# Mutating a nanobody against TsaE

A lone tyrosine sat among the glutamates and aspartates of one surface of TsaE, a tRNA threonylcarbamoyladenosine biosynthesis protein from Bacteroidota. That surface, which also included a phenylalanine and two prolines, was the site for a 114-residue nanobody. Every structure and outcome here was computed, and none was confirmed by experiment.

Target sequence: MQQQWLVENAEAIDHIAVELLAAANHNKKFAITGVMGAGKTTLIAAICRALKISDQVSSPTFAIVQEYGTEPPVFHFDLYRVKNTQELEDLGFEDYLESPSYIFIEWPEIIMEHLQQQGFKKINIQITAKNKRIINLER

Starting nanobody: QVQLVESGGGLVQAEGSLRLSCLVSGDISLLGLAGWYRQAPGKQREFVARINRADRTKYADSVRGRFTISKDNSKKTLYLQMGSLQPEDTAVYYCRLLYGDDYWGQGTQVTVSS

This is the structural model for those sequences.
Amino acid sequence: MQQQWLVENAEAIDHIAVELLAAANHNKKFAITGVMGAGKTTLIAAICRALKISDQVSSPTFAIVQEYGTEPPVFHFDLYRVKNTQELEDLGFEDYLESPSYIFIEWPEIIMEHLQQQGFKKINIQITAKNKRIINLER
Amino acid sequence: QVQLVESGGGLVQAEGSLRLSCLVSGDISLLGLAGWYRQAPGKQREFVARINRADRTKYADSVRGRFTISKDNSKKTLYLQMGSLQPEDTAVYYCRLLYGDDYWGQGTQVTVSS
């Protein structure tokens, strides 16, 4: 199933995060696509607030993975700098996929087929011609 | 049924060392994200250390350089070697396994006296 939201203003992001979690129907694993500056990390932060996680959310571009919360833990990946799948194997990436935790992956393209096979839902953020944001939740 | 049982806690002087063990029993492998958490009186439970199947480790800043997490897959046992212990390390220590489900041990008390 697919659902779409238009981001009208900055305040709408928290409402959209709540609706996105409901639309995900208990799915905890998300691959997030969009160009640089589209708002991927901003959306992840809003989702973490909806999950009642107080940690400060920022993109783990250099660390590749960041953890927030403890019950439940959230794992936030940024694969922008990842050059090959061996780097992910060296991190033990599969253990995160097999965990019962929320997982958000920015820049997932290098492994998108594998993530889809693992049941990840795709979130895409588009910038429109009028410089607004459209958030899509796909199967 | 899966059980996680911690041992090795106790009373130790400041600057001392302890080694905690967590035995994982039941029909499960020690393959997921395995780790240690702690809870001091009146505080929230906090992350201490984690190890995965590739032996990649992560530590809380407060314990980095003093604590070492390890595992023995054949014994299904997770370890936490704690060195240079300080009174601030006093807490109940819990092991945790994140693999298919979220499993916790019942905890072991560590008390560091000055």

Positions are numbered sequentially along each chain, without an antibody numbering scheme. In the starting model, the nanobody's CDR1 set L33 against the target's F75, D95 and Y96. CDR2 met the target's E67 and a helical stretch from L91 to E98, CDR3 lay across the target's P73, F75, E98 and P100, and the framework reached the target's T70 and E71.

Each variant was made from the best design so far, called the baseline, and compared with it. All mutations were in the nanobody.

## Variant 1: positions 101 and 102

With D to T at position 101 and D to F at position 102, predicted affinity fell. Both CDR3 aspartates had only grazed the target's P100, and the variant could not be placed reliably on the target. Such faint contacts did not explain the loss, and the two mutations could not be separated. The starting design remained the baseline.

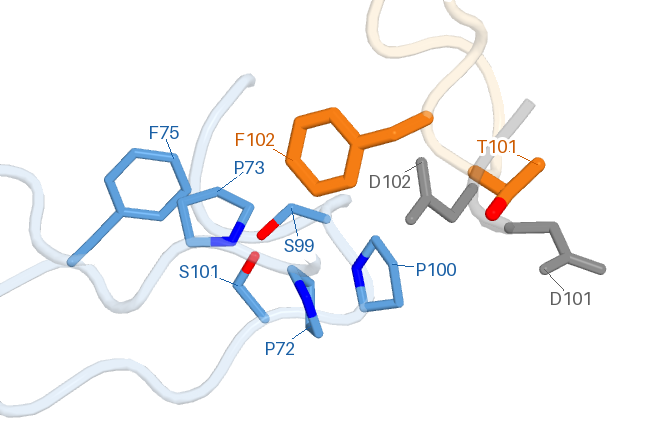
D to T at position 101 and D to F at position 102 near the target's P73, F75 and P100, with old side chains gray, new ones orange and target residues blue. The close-ups each come from a single predicted structure, whose polar contacts are dashed; a bond that most other predictions lack is treated as absent in the text.

## Variant 2: positions 52 and 102

Combining N to T at position 52 with D to F at position 102 was predicted to be deleterious. In CDR2, N52 had hydrogen-bonded to the backbone of the target's L91 and rested against its D95. The new pose was too uncertain to show what threonine did there. Suspicion fell on the phenylalanine shared with variant 1, though neither variant isolated it. Both mutations were dropped.

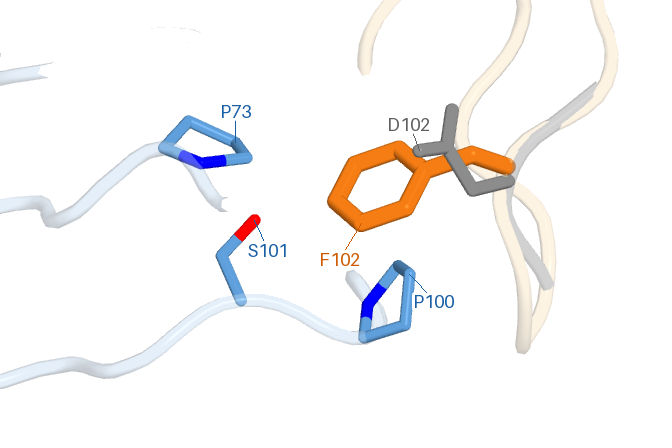
D to F at position 102, laid onto the baseline's pose beside the target's P73, P100 and S101.

## Variant 3: positions 58 and 101

K to R at position 58 and D to I at position 101 sent predicted affinity sharply down. K58 in CDR2 had just brushed the target's E67, as D101 had the target's P100. The first mutation preserved a positive charge, while the second traded a negative charge for a hydrophobic branch. With no dependable pose, the contacts offered no explanation, and neither was kept.

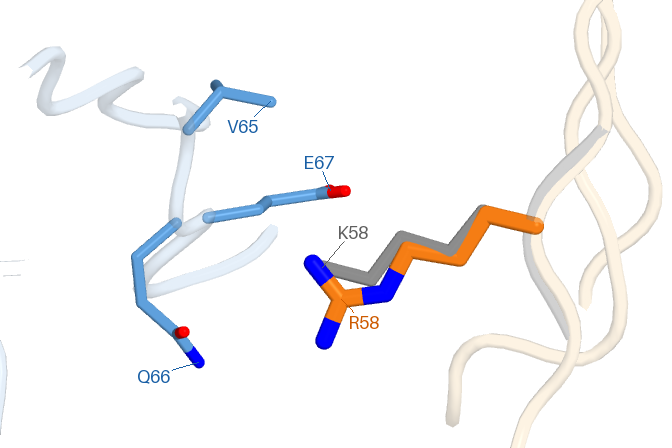
K to R at position 58, overlaid on the baseline's pose near the target's V65, Q66 and E67.

## Variant 4: positions 56 and 98

The pairing of R to S at position 56 and L to E at position 98 was predicted to be strongly deleterious. R56 in CDR2 had leaned on the target's L91, while L98 in CDR3 had covered the target's P73, F75 and P100. Those three rings form a nonpolar patch, plausibly a poor home for a carboxylate, although the shorter serine may also have contributed. The model found no convincing pose, and the baseline stood.

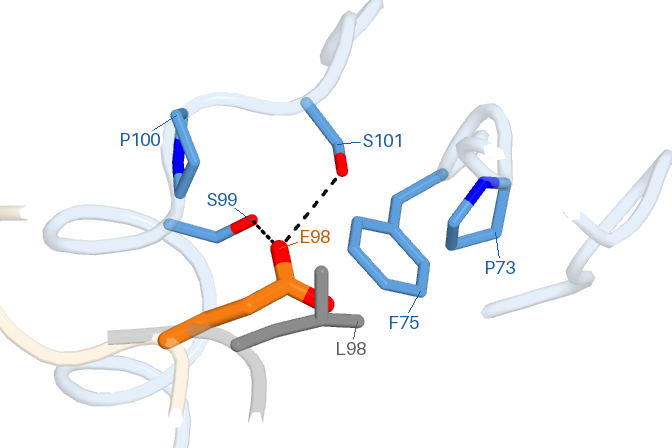
L to E at position 98 beside the target's P73, F75, S99 and P100.

## Variant 5: position 102

On its own, D to F at position 102 lowered predicted affinity. The aspartate's glancing contact with the target's P100 again gave way to an uncertain pose. This mutation was therefore enough to cause a loss, and it may have accounted for variants 1 and 2. Perhaps the aspartate helped shape CDR3, but the contacts could not say. D102 stayed.

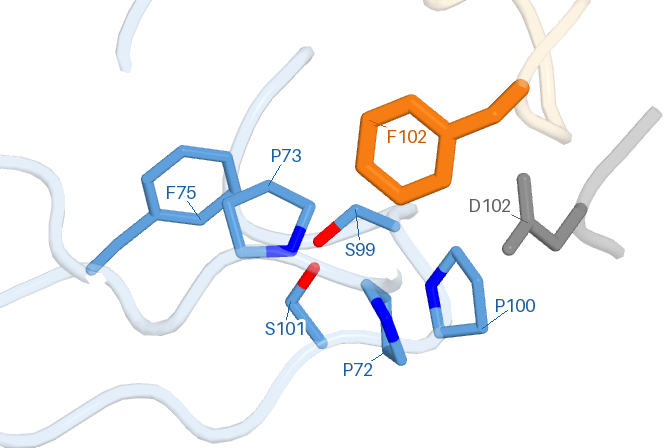
D to F at position 102 near the target's P73, F75 and P100.

## Variant 6: position 56

R to N at position 56 was predicted to be neutral. The asparagine rested against the target's L91 just as the arginine had, suggesting that this contact needed neither a long side chain nor a positive charge. The baseline did not change.

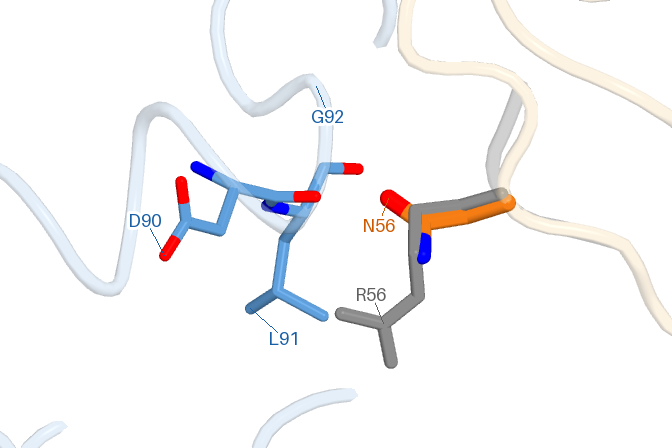
R to N at position 56 next to the target's D90, L91 and G92.

## Variant 7: position 52

Predicted affinity rose with N to T at position 52. Threonine gave up the hydrogen bond to the backbone of the target's L91, kept the contact with its D95 and added one with its G92. Elsewhere, the nanobody's G100 lost its backbone hydrogen bond to the target's E98.

Glycine leaves the backbone exposed, and a compact, branched side chain may have fitted against it well enough to outweigh the lost bonds. The mutation that had been masked in variant 2 became part of the baseline.

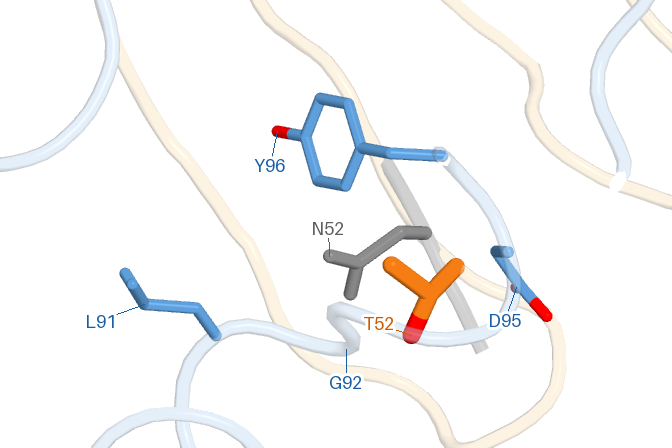
N to T at position 52 among the target's L91, G92, D95 and Y96.

## Variant 8: positions 50 and 53

When R to I at position 50 was joined by R to Y at position 53, predicted affinity dropped steeply. In the baseline, R50 had formed a salt bridge with the target's E67, touched its F75 and Y96, and hydrogen-bonded to that tyrosine. R53 had bridged to the target's D95 and E98, with a backbone hydrogen bond to D95 as well.

No trustworthy pose emerged. Removing two positive CDR2 charges from such an acidic surface was the likely cause, though the share of each was unknown. Both arginines were retained.

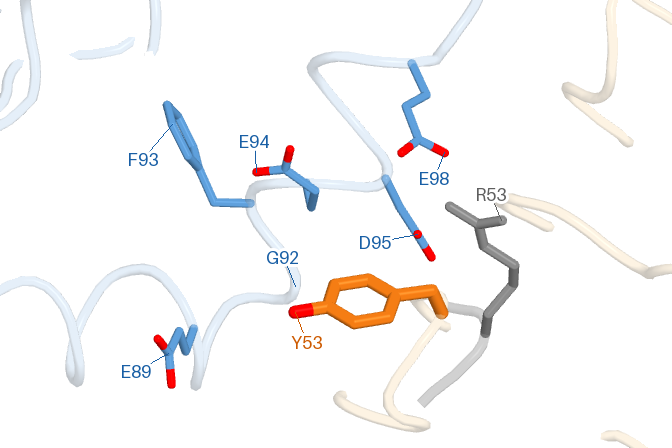
R to Y at position 53, placed on the baseline's pose near the target's E94, D95 and E98.

## Variant 9: position 52

T to I at position 52 was predicted to be deleterious. Isoleucine touched the target's G92 and D95, as threonine had, and the nanobody's Y99 and G100 even regained contacts with the target's E98. The contacts thus did not explain the decline. Since threonine had outdone both asparagine and isoleucine, the position may have suited its particular mix of small size, branching and a hydroxyl. T52 remained.

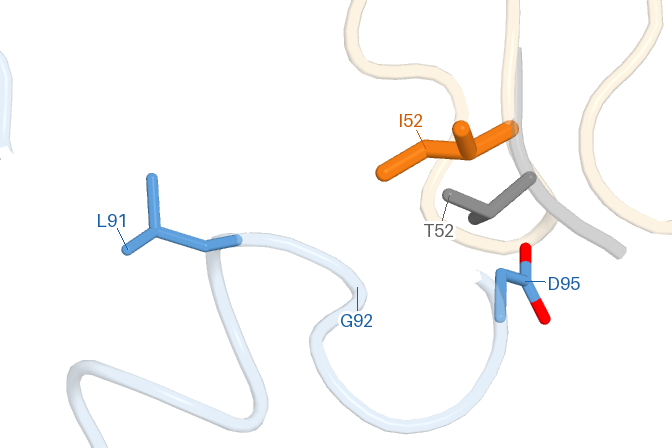
T to I at position 52 against the target's L91, G92 and D95.

## Variant 10: positions 56 and 100

Together, R to N at position 56 and G to M at position 100 raised predicted affinity. In this baseline, R56 had touched the target's D90 and L91 and formed a salt bridge with D90; asparagine kept only the L91 contact. G100 had skimmed the target's P100, whereas M100 made a backbone-to-backbone hydrogen bond with the target's E98.

The nanobody's T52 also gained a hydrogen bond to the backbone of the target's L91 and contacts with its L91 and Y96, while the nanobody's R96 left the target's P73. The gain may have come from this broader resettling. Asparagine alone had been neutral, but on an earlier baseline, so neither mutation could take the credit. Both were carried forward.

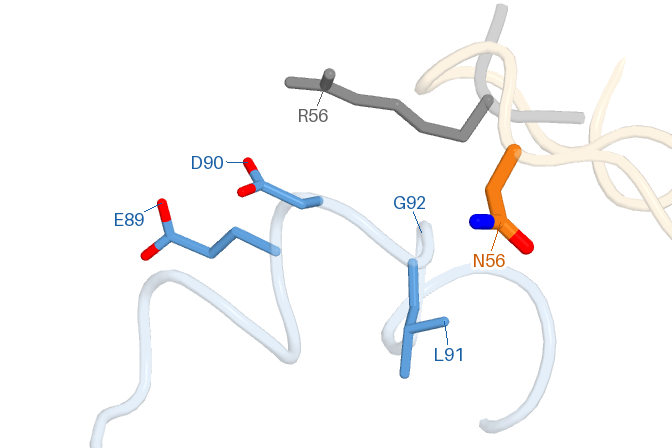
R to N at position 56 beside the target's E89, D90, L91 and G92.

## Variant 11: positions 54 and 101

A to S at position 54 with D to G at position 101 was predicted to be highly deleterious. A54 in CDR2 had lightly touched the target's E89 through G92, and D101 had been at the edge of the target's P100. Glycine might have loosened CDR3, or the added hydroxyl might have disturbed CDR2, but the pose was too doubtful to tell. The pair was discarded.

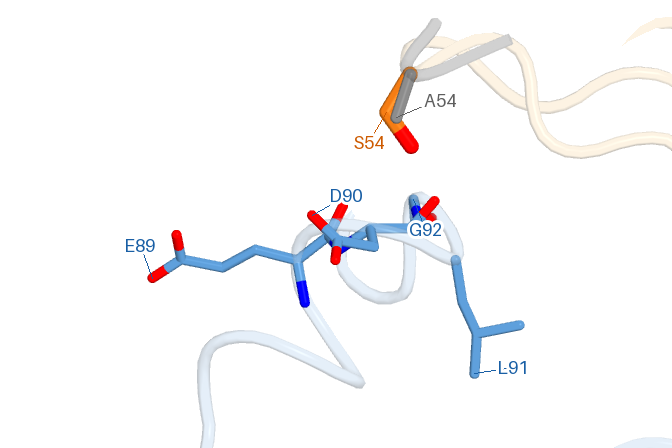
A to S at position 54, superimposed on the baseline's pose by the target's E89, D90, L91 and G92.

## Variant 12: positions 58 and 98

Predicted affinity fell with K to A at position 58 and L to E at position 98. K58 had hydrogen-bonded to the backbone of the target's V65, and alanine made no lasting contact. L98 had sat on the target's P73 and P100, whereas glutamate hydrogen-bonded to the target's S99 and S101.

The nanobody's R45 gained a salt bridge to the target's E71, and its R96 returned to the target's P73. These additions apparently did not make up for the uncovered nonpolar patch, the lost lysine bond, or both. The baseline was unchanged.

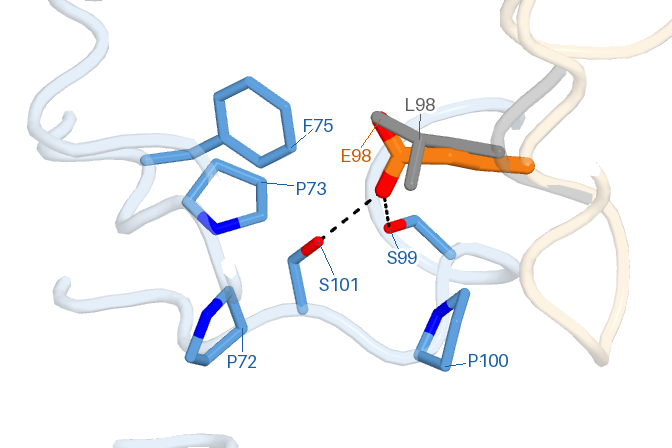
L to E at position 98 among the target's P73, S99, P100 and S101.

## Variant 13: positions 33 and 50

L to I at position 33 plus R to Q at position 50 brought a large fall in predicted affinity. In CDR1, isoleucine preserved leucine's contacts with the target's F75, D95 and Y96. Glutamine kept the hydrogen bond to the target's Y96 but lost the salt bridge to its E67. The nanobody's T52 also slipped off the target's L91, although its R96 regained the target's P73.

As in variant 8, the missing charge at position 50 was a likely culprit, but a cost from isoleucine could not be excluded. Neither mutation was adopted.

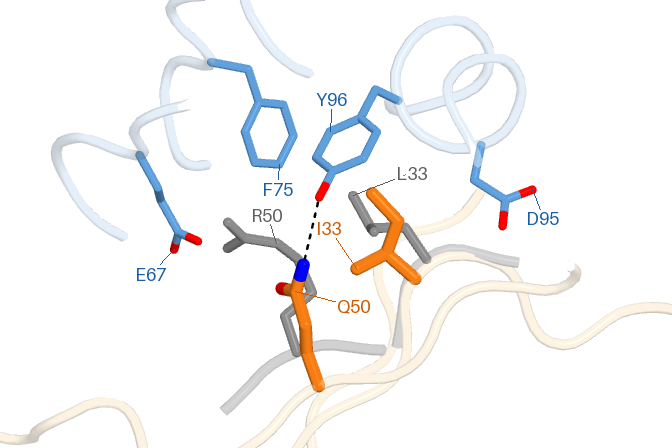
L to I at position 33 and R to Q at position 50, with the target's E67, F75, D95 and Y96.

## Variant 14: positions 58 and 98

K to A at position 58 alongside L to M at position 98 was predicted to be beneficial. Alanine again gave up the bond to the target's V65. Methionine kept leucine's contacts with the target's P73 and P100 and also reached its F75. The nanobody gained contacts from Y37 to the target's E67 and from R50 to the target's F75, plus the salt bridge from R45 to the target's E71.

This variant differed from variant 12 only at position 98, so methionine was clearly favored over glutamate, probably because a flexible, nonpolar chain suited the three rings. Its advantage over leucine was not isolated. Both mutations entered the baseline.

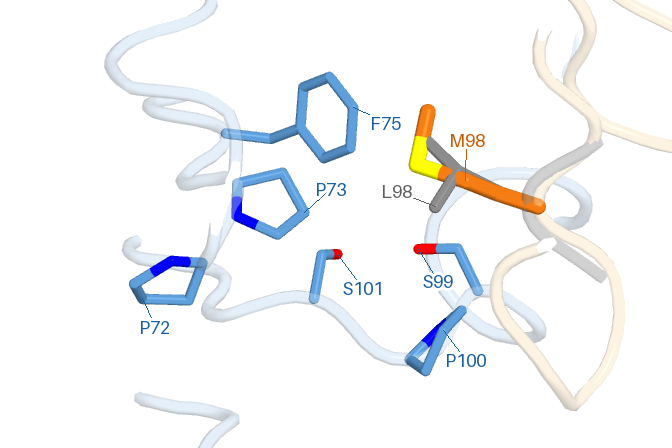
L to M at position 98 against the target's P73, F75 and P100.

## Variant 15: positions 100 and 101

M to G at position 100 and D to T at position 101 left predicted affinity about the same. Glycine kept the hydrogen bond to the target's E98, which used only backbone atoms, and threonine grazed the target's P100 as aspartate had. The nanobody's M98 added a contact with the target's S99, while its Y37 lost the one with the target's E67. The methionine side chain at position 100 thus seemed dispensable in this setting. The baseline was retained.

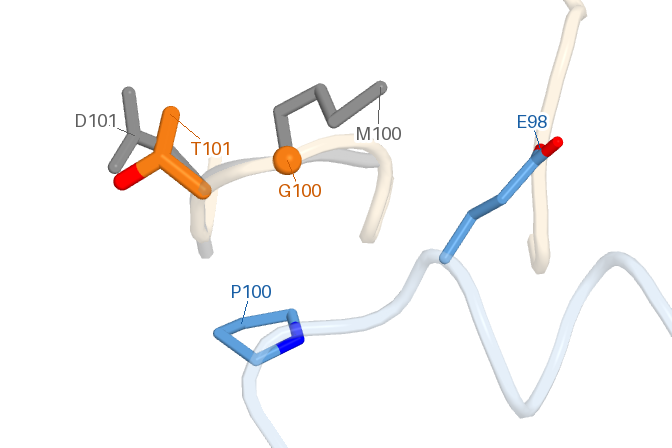
M to G at position 100 and D to T at position 101 near the target's E98 and P100.

## The final design

Variant 14 was the best overall, with a confidently modelled interface and a predicted affinity far above the start. It carried N to T at position 52, R to N at position 56, K to A at position 58, L to M at position 98 and G to M at position 100.

Final nanobody: QVQLVESGGGLVQAEGSLRLSCLVSGDISLLGLAGWYRQAPGKQREFVARITRADNTAYADSVRGRFTISKDNSKKTLYLQMGSLQPEDTAVYYCRLMYMDDYWGQGTQVTVSS

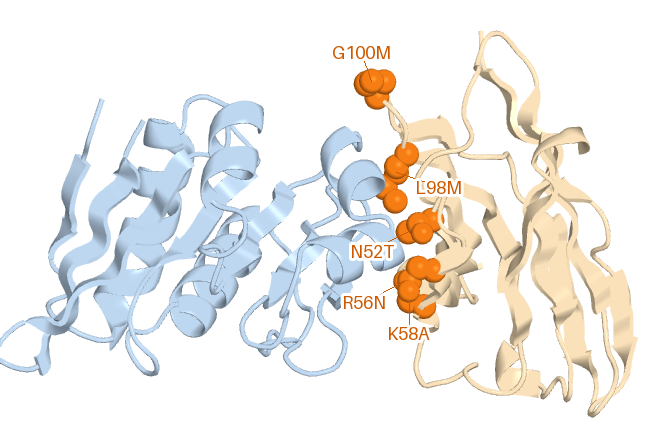
The final complex, with the target pale blue, the nanobody pale orange and the side chains that differ from the start as orange spheres.

## What this surface of TsaE wants

The predictions favored positive charge facing the target's acids: the nanobody's R50 at E67, and its R53 at D95 and E98. They also favored nonpolar cover for the target's rings, with the nanobody's M98 over P73, F75 and P100 and its L33 against F75 and Y96. At position 52, facing the target's L91 and G92, threonine was preferred to asparagine or isoleucine.

The nanobody's Y37, R45, F47 and R96 supported the interface along the target's E67 to P73, and its Y99 rested on the target's E98, though none was varied. There was more freedom at nanobody position 56, which accepted arginine or asparagine, and at position 100, which bonded through its backbone. The lysine at position 58 was not essential.

The predictions argued against phenylalanine at nanobody position 102 and glutamate at position 98. On the evidence of paired mutations only, they also discouraged removing the arginines at positions 50 and 53, or placing isoleucine or glycine at position 101.